Biochemist: The target is the FeS assembly SUF system protein from Limosilactobacillus pontis: MNEVRQDGQIVDQIIKALQGVVDPELGIDLVNLGLIYGIDMTIDGTVTVTMTLTTMGCPITDVLRQMIETAIRKVNGVCRVRVDVVWEPAWTPARMSRLAKITLGYHG

The starting nanobody, numbered sequentially along its chain: QVQLQESGGGLVQAGGSLRLSCAASGNIFSNVPMGWYRQAPGKEREFVAAIYGGGRTYYADSVKGRFTISRDNAKNTVYLQMNSLKPEDTAVYYCASDILGYWGQGTQVTVSS

Folding the sequences together gives this model.
């Protein structure tokens, strides 16, 4: 694959951008809630975010998709954003970051 | 690369106050969740407080009502205001962006009776 040159740095910037997209009830971002399953970028600047939804989190809406697209488009090198919602593997609280688990009081 | 530097630690008598600062170098601090952790000698590092991108804050039960996390995105700085300090608050305090893997070097807080 020939798209590896800046993928690590751009993906890190995308993850940082997604940390600004928060669940309005919890005030915790999609990354810490463990809702982001994957981020892929092609050489032409197309970013695909693979994510899921949870009964704990904000249900998917056009507003949420727009917030994600807006946040990721601010990253240099991003031209197009796709959001793919998947239901497998099913989300569980174990997917949350250590910080999110601590702040929400989950132990396992 | 982002580097985090804590300051504001020191020696204080029980019942006193300190304000810790965590300055970030680099241009990625805005809206990134930040946390404070502490580690006392011989104990595991424990969570103290967190602030998320939208401004929501969370606290460990042991510090609720006494500690306040805040931040100033314009200065790339996160604060921990610590009031009503107790000897059991004695620890090295670290700031971190846990997901991004950035940790400060820590600042010592010592609370004497």
């Amino acid at each position: 694959m020939n798209e590896v040159r800046q993928d690590g740095q751009i993906v890190d910037q995308i993850i940082k951008a997604l940390q600004g997209v928060v669940d309005p009830e919890l005030g915790i971002d999609l990354v810490n809630l463990g809702l982001i399953y994957g981020i892929d970028m092609t050489i032409d600047g197309t970013v695909t975010v693979t994510m899921t939804l949870t009964t704990m989190g904000c249900p998917i809406t056009d507003v949420l998709r727009q917030m994600i697209e807006t946040a990721i488009r601010k990253v240099n090198g991003v031209c197009r954003v796709r959001v793919d919602v998947v239901w497998e593997p099913a989300w569980t609280p174990a997917r949350m970051s250590r910080l999110a688990k601590i702040t929400l009081g989950y132990h396992g | 690369q982002v580097q985090l530097q804590e300051s504001g630690g020191g020696l204080v008598q029980a019942g006193g106050s300190l304000r810790l600062s965590c300055a970030a170098s680099g241009n990625i601090f805005s809206n990134v969740p930040m946390g404070w952790y502490r580690q006392a000698p011989g104990k595991e590092r424990e969570f103290v407080a967190a602030i998320y991108g939208g401004g929501r804050t969370y606290y460990a039960d042991s510090v609720k009502g006494r500690f306040t996390i805040s931040r100033d995105n314009a200065k790339n700085t996160v604060y921990l205001q610590m009031n009503s300090l107790k000897p059991e608050d004695t620890a090295v305090y670290y700031c971190a962006s846990d997901i991004l893997g950035y940790w400060g070097q820590g600042t010592q807080v010592t609370v004497s009776s």

Structural biologist: Every structure and binding outcome here is a computer prediction, not a measurement.

Biochemist: What does Tyr52Phe do in the nanobody's CDR2?

Structural biologist: It is expected to hurt badly. Tyr52 lies against the target's Ile28, Asn32, Leu99 and Thr103, and hydrogen-bonds to that threonine. Phenylalanine keeps the ring but lacks the hydroxyl, and the variant cannot be placed reliably on the target. In this starting context, the hydrogen bond may help hold the complex together.

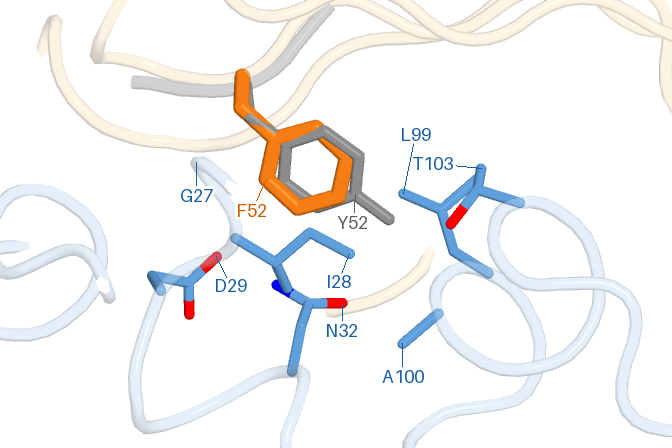
Tyr52Phe laid onto the baseline's pose near target Ile28, Asn32, Leu99 and Thr103, with the old side chain gray, the new one orange and target residues blue. Only one of the repeated predictions is pictured each time, with dashes for its possible hydrogen bonds; some don't hold up in repeat predictions, and the text doesn't count them.

Biochemist: And Tyr58Arg, further along CDR2?

Structural biologist: Predicted affinity falls steeply. Tyr58 hydrogen-bonds to the backbone of target Leu26 and rests against target Ile28 and Thr103. With arginine, no dependable binding position emerges. A flexible, charged chain is probably a poor stand-in for a ring on this largely nonpolar patch.

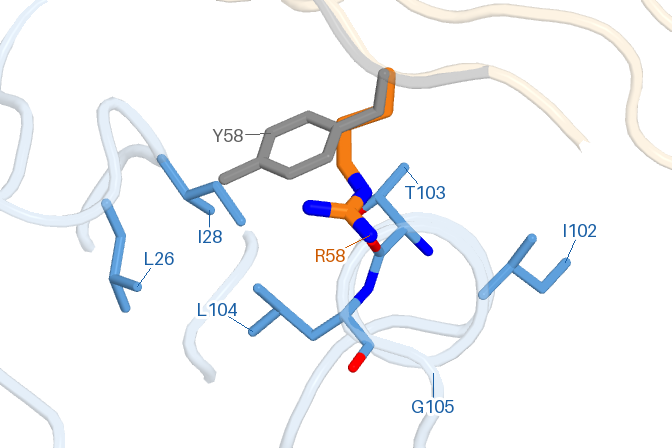
Tyr58Arg overlaid on the baseline's pose, with target Leu26, Ile28 and Thr103.

Biochemist: What about Tyr58Asn?

Structural biologist: Computed binding goes far down, and the docking is again uncertain. Asparagine can form hydrogen bonds, but it is probably too short to reach the target's Leu26 backbone, on which this baseline may rely.

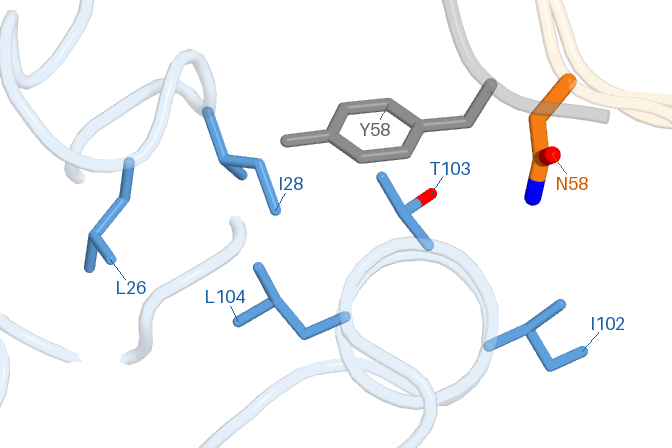
Tyr58Asn beside target Leu26, Ile28 and Thr103.

Biochemist: Suppose it comes with a CDR1 substitution, as Ile28Thr + Tyr58Asn?

Structural biologist: The pair is predicted to diminish binding greatly. The nanobody's Ile28 only grazes target Lys16, and changing it does not restore a credible complex. Tyr58Asn alone does similar damage, so this says little about the threonine. The baseline is still the starting sequence.

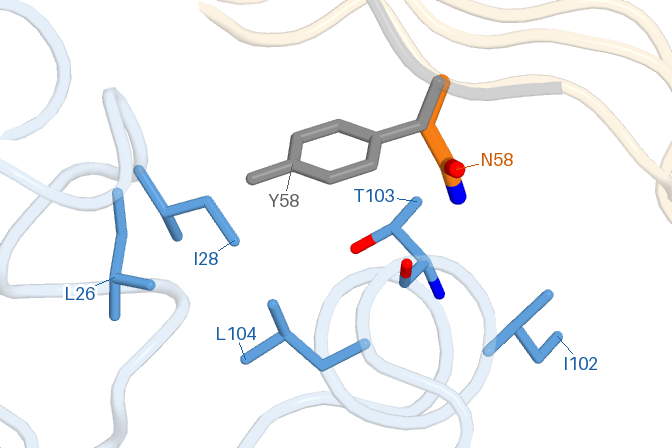
Tyr58Asn from the paired design, superimposed on the baseline's pose near target Leu26, Ile28 and Thr103.

Biochemist: How does Pro33Ala + Tyr52Phe fare, spanning CDR1 and CDR2?

Structural biologist: Predicted affinity rises, and this becomes the baseline. Pro33 simply leans on target Gln19, whereas Ala33 hydrogen-bonds to it through its backbone, plausibly using the amide hydrogen that proline lacks. Phe52 gives up the bond to target Thr103 but keeps the tyrosine's packing partners and adds target Ala100.

The neighbors shift too. The nanobody's Arg56 now touches target Thr103 and its Tyr58 touches target Ile102, while their respective bonds to the target's Glu25 and Leu26 backbones disappear. Framework Phe47 loses touch with target Thr103. Since Tyr52Phe alone is so unfavorable, Ala33 seems to make it workable, though I cannot say what Ala33 would do by itself.

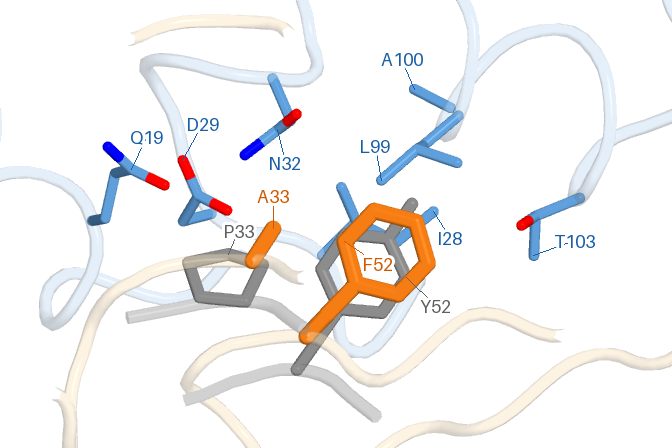
Pro33Ala + Tyr52Phe among target Gln19, Ile28, Asn32, Leu99, Ala100 and Thr103.

Biochemist: From there, what happens with Phe52Trp?

Structural biologist: It is expected to reduce affinity sharply. Phe52 fits between the target's Ile28 and Asn32 on one hand and its helical Leu99, Ala100 and Thr103 on the other. Tryptophan yields no trustworthy complex, perhaps because its double ring is too bulky for that space.

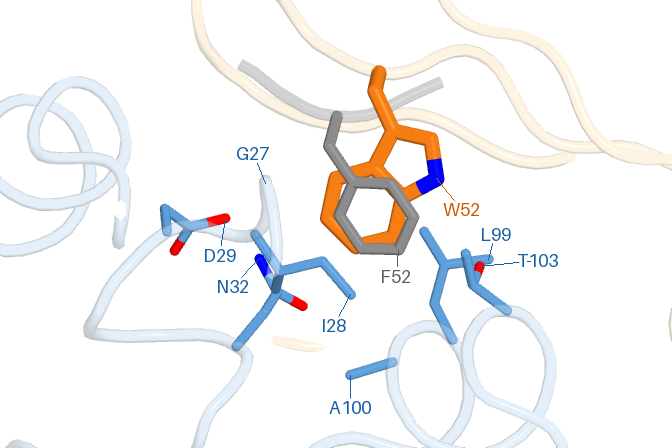
Phe52Trp with target Ile28, Asn32, Leu99, Ala100 and Thr103.

Biochemist: And the smaller Phe52Leu?

Structural biologist: Here too, computed binding drops a long way, with no clear docking position. Leucine is hydrophobic but lacks the flat face that phenylalanine offers those target residues. I infer that shape matters as well as greasiness, and Phe52 stays.

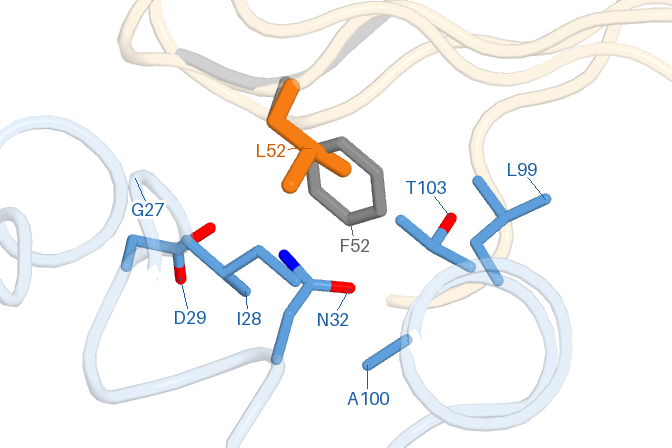
Phe52Leu laid over the baseline's pose, near target Ile28, Asn32, Leu99 and Thr103.

Biochemist: What if two nanobody glycines change, with Gly35Pro + Gly53Ser?

Structural biologist: That is expected to hurt. Both glycines are marginal contacts, Gly35 in CDR1 near target Leu99 and Gly53 in CDR2 near target Gln19 and Val22. Pro35 now presses on that leucine, and Ser53 hydrogen-bonds to the glutamine's backbone. The nanobody's Tyr58 also recovers its hold on target Leu26 and Ile28, and its Phe47 returns to target Thr103.

However, Asn31 in CDR1 loses its bond to the target's Lys16 backbone and its contact with target Gln19 and Gly20. That may outweigh the gains, but neither substitution can be singled out, and both are dropped.

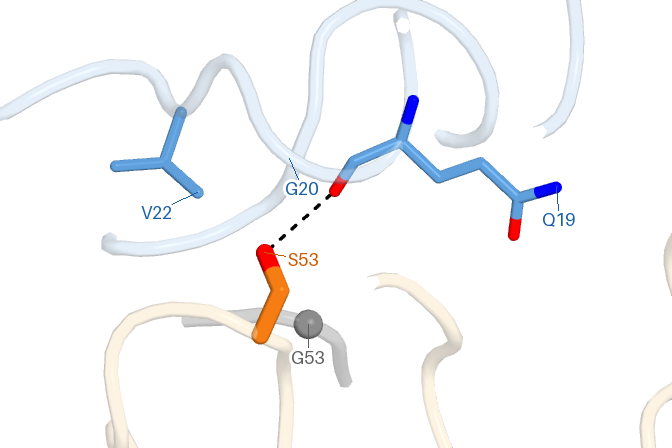
Gly53Ser next to target Gln19, Gly20 and Val22.

Biochemist: What does Tyr58Asn do on the present baseline?

Structural biologist: This time it is predicted to boost binding, and it is kept. With Ala33 and Phe52 in place, Tyr58 already lacks its bond to target Leu26 and merely rests on target Ile102 and Thr103. Asn58 stays against Thr103 and hydrogen-bonds to it, giving that threonine a polar partner like the one lost with Tyr52. So the same substitution probably costs less and offers more than it does in the starting sequence.

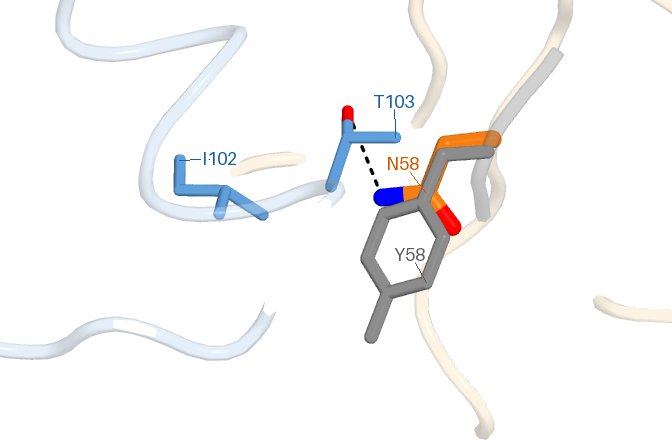
Tyr58Asn alongside target Ile102 and Thr103.

Biochemist: And Ile28Thr on top of that?

Structural biologist: It is expected to enhance affinity, so it joins the baseline. The nanobody's Ile28 lies against target Lys16 at this stage, while Thr28 only brushes it. A smaller, polar residue may suit the edge of the interface beside a lysine, but the contacts do not explain the gain.

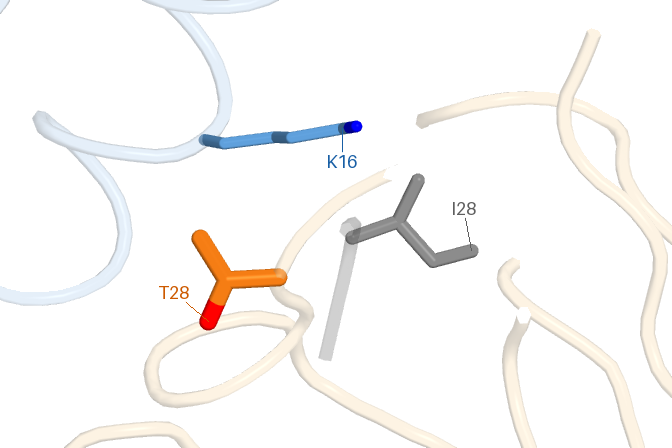
Ile28Thr near target Lys16.

Biochemist: Staying in CDR1, how about Asn31Ala?

Structural biologist: Predicted affinity falls. Asn31 sits against target Gly20, where the absence of a side chain lets a neighbor approach the helix closely. Ala31 only skims target Lys16, Gln19 and Gly20, so it is probably too short to fill that space. The asparagine remains.

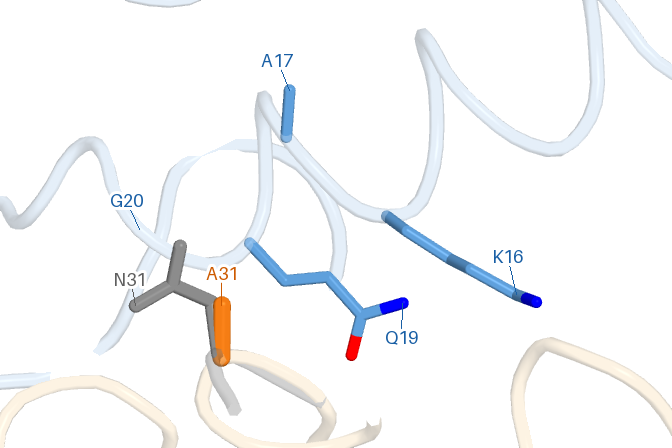
Asn31Ala facing target Lys16, Gln19 and Gly20.

Biochemist: In CDR3, what comes of Ile99Asp?

Structural biologist: Computed binding goes down dramatically. The nanobody's Ile99 nestles among target Gln19, Val31, Asn32 and Ser97. Aspartate trades that packing for a hydrogen bond to Gln19. Meanwhile the nanobody's Ala33 loses its own bond to that glutamine, and its Val32 and Leu100 come away from target Lys16. New bonds from its Asn31 and Asp98 to the target backbone do not compensate. A charge is probably costly in a spot that a hydrophobic side chain fills well.

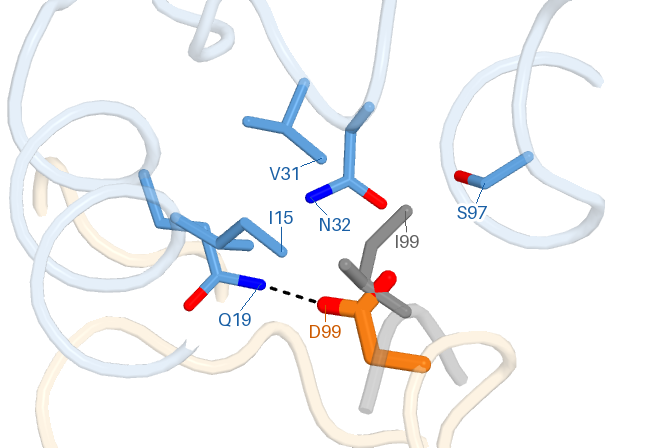
Ile99Asp amid target Gln19, Val31, Asn32 and Ser97.

Biochemist: And next door, Leu100Ile?

Structural biologist: It is predicted to diminish binding. The nanobody's Leu100 lies along target Lys16, whose long stem offers a nonpolar surface. Ile100 keeps no lasting contact with the target, perhaps because branching nearer the backbone changes its reach. The nanobody's Asn31 and Asp98 again gain bonds to the target backbone, but the baseline keeps leucine.

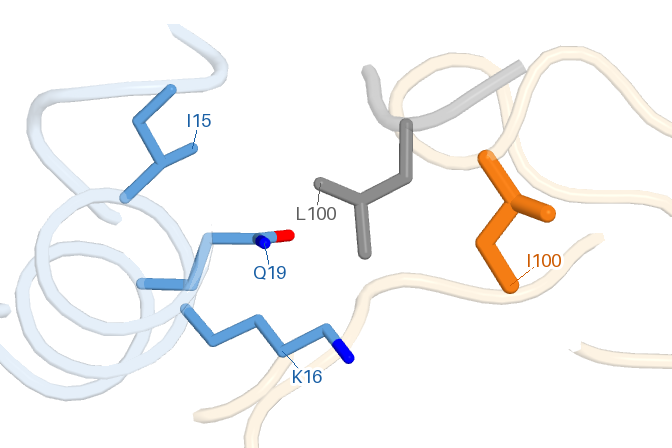
Leu100Ile close to target Ile15, Lys16 and Gln19.

Biochemist: What is the result of Asn27Thr + Phe52Asn?

Structural biologist: Together they are expected to hurt severely, and the nanobody finds no convincing position. Its Asn27, in CDR1, has only glancing contact with target Gln13 and Lys16, whereas Phe52 is central. Losing the ring to a small polar group is the likelier cause, though the pair does not separate the two effects.

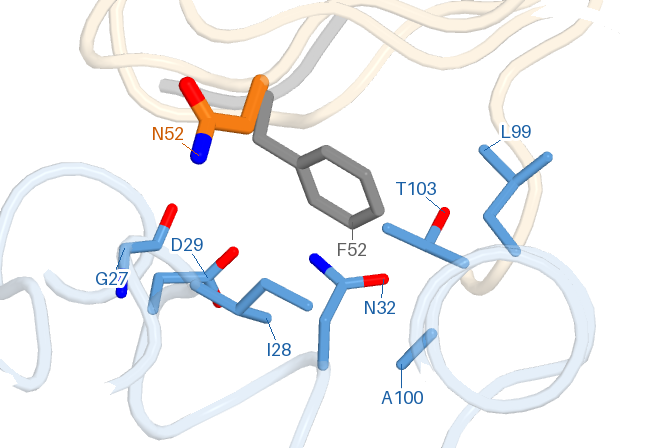
Phe52Asn from the paired design, set on the baseline's pose with target Ile28, Asn32, Leu99 and Thr103.

Biochemist: And Phe52Pro by itself?

Structural biologist: Predicted affinity plunges, leaving the arrangement of the complex unresolved. Proline is unlikely to span the gap from target Ile28 to Leu99 and Thr103 as phenylalanine does, and it may also distort the CDR2 backbone.

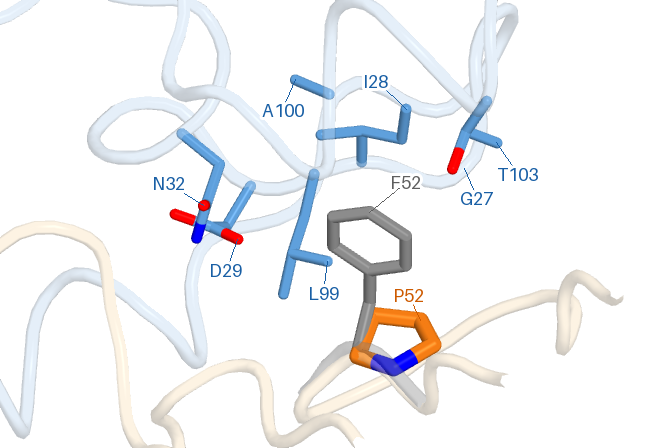
Phe52Pro overlaid on the baseline's pose, beside target Ile28, Leu99 and Thr103.

Biochemist: How does Thr28Ile + Val32Ile do in CDR1?

Structural biologist: It is expected to reduce affinity, so the baseline stands. Nanobody position 28 hardly reaches target Lys16 with either residue, and Ile32 lies against that lysine as Val32 does. The nanobody's Asn31 even gains a bond to the lysine's backbone, so the contacts leave the loss unexplained. Undoing the favorable Ile28Thr may contribute, but Val32Ile is not seen alone.

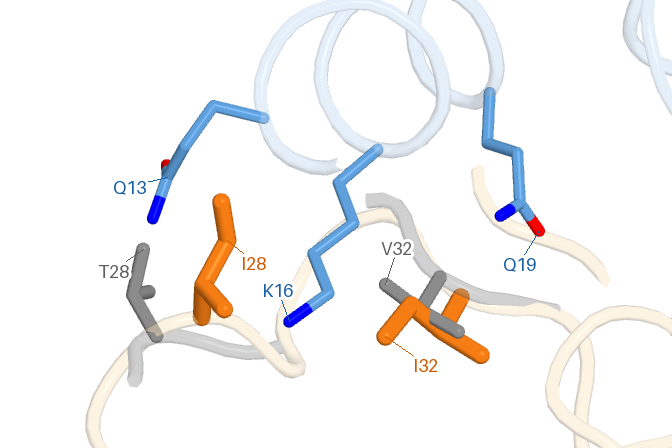
Thr28Ile + Val32Ile near target Gln13, Lys16 and Gln19.

Biochemist: Which design is best overall?

Structural biologist: The one carrying Ile28Thr + Pro33Ala + Tyr52Phe + Tyr58Asn. Its predicted binding is far better than the starting nanobody's, although the modelled interface is only moderately certain. Its sequence is: QVQLQESGGGLVQAGGSLRLSCAASGNTFSNVAMGWYRQAPGKEREFVAAIFGGGRTNYADSVKGRFTISRDNAKNTVYLQMNSLKPEDTAVYYCASDILGYWGQGTQVTVSS

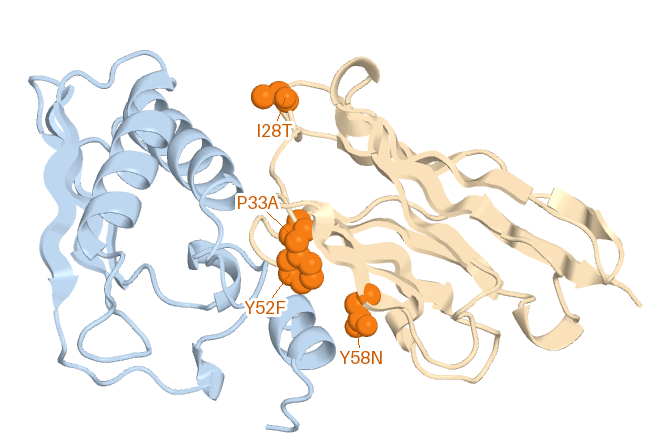
The whole final complex, with the target pale blue, the nanobody pale orange and side chains that differ from the start as orange spheres.

Biochemist: So what does this target want from a binder?

Structural biologist: Around the target's Leu99 and Thr103, the predictions favor a single aromatic ring at nanobody position 52, specifically phenylalanine when paired with Ala33. Once those are present, they favor asparagine at 58 as a hydrogen-bond partner for Thr103. The nanobody's Phe47, Ala50, Arg56 and Asp98 complete this side of the interface, though their alternatives are unexplored.

Along the target helix bearing Lys16, Gln19 and Gly20, they favor a nanobody with a free backbone amide at 33, asparagine at 31, hydrophobic isoleucine at 99, leucine at 100 and threonine at the peripheral position 28.

In the binder, they disfavor a larger or nonaromatic residue at 52, a negative charge at 99, trimming Asn31, isoleucine at 100, and replacing Gly35 and Gly53 together with proline and serine. They also warn against changing either Tyr52 or Tyr58 alone in the starting sequence, and against trading snug packing for extra hydrogen bonds.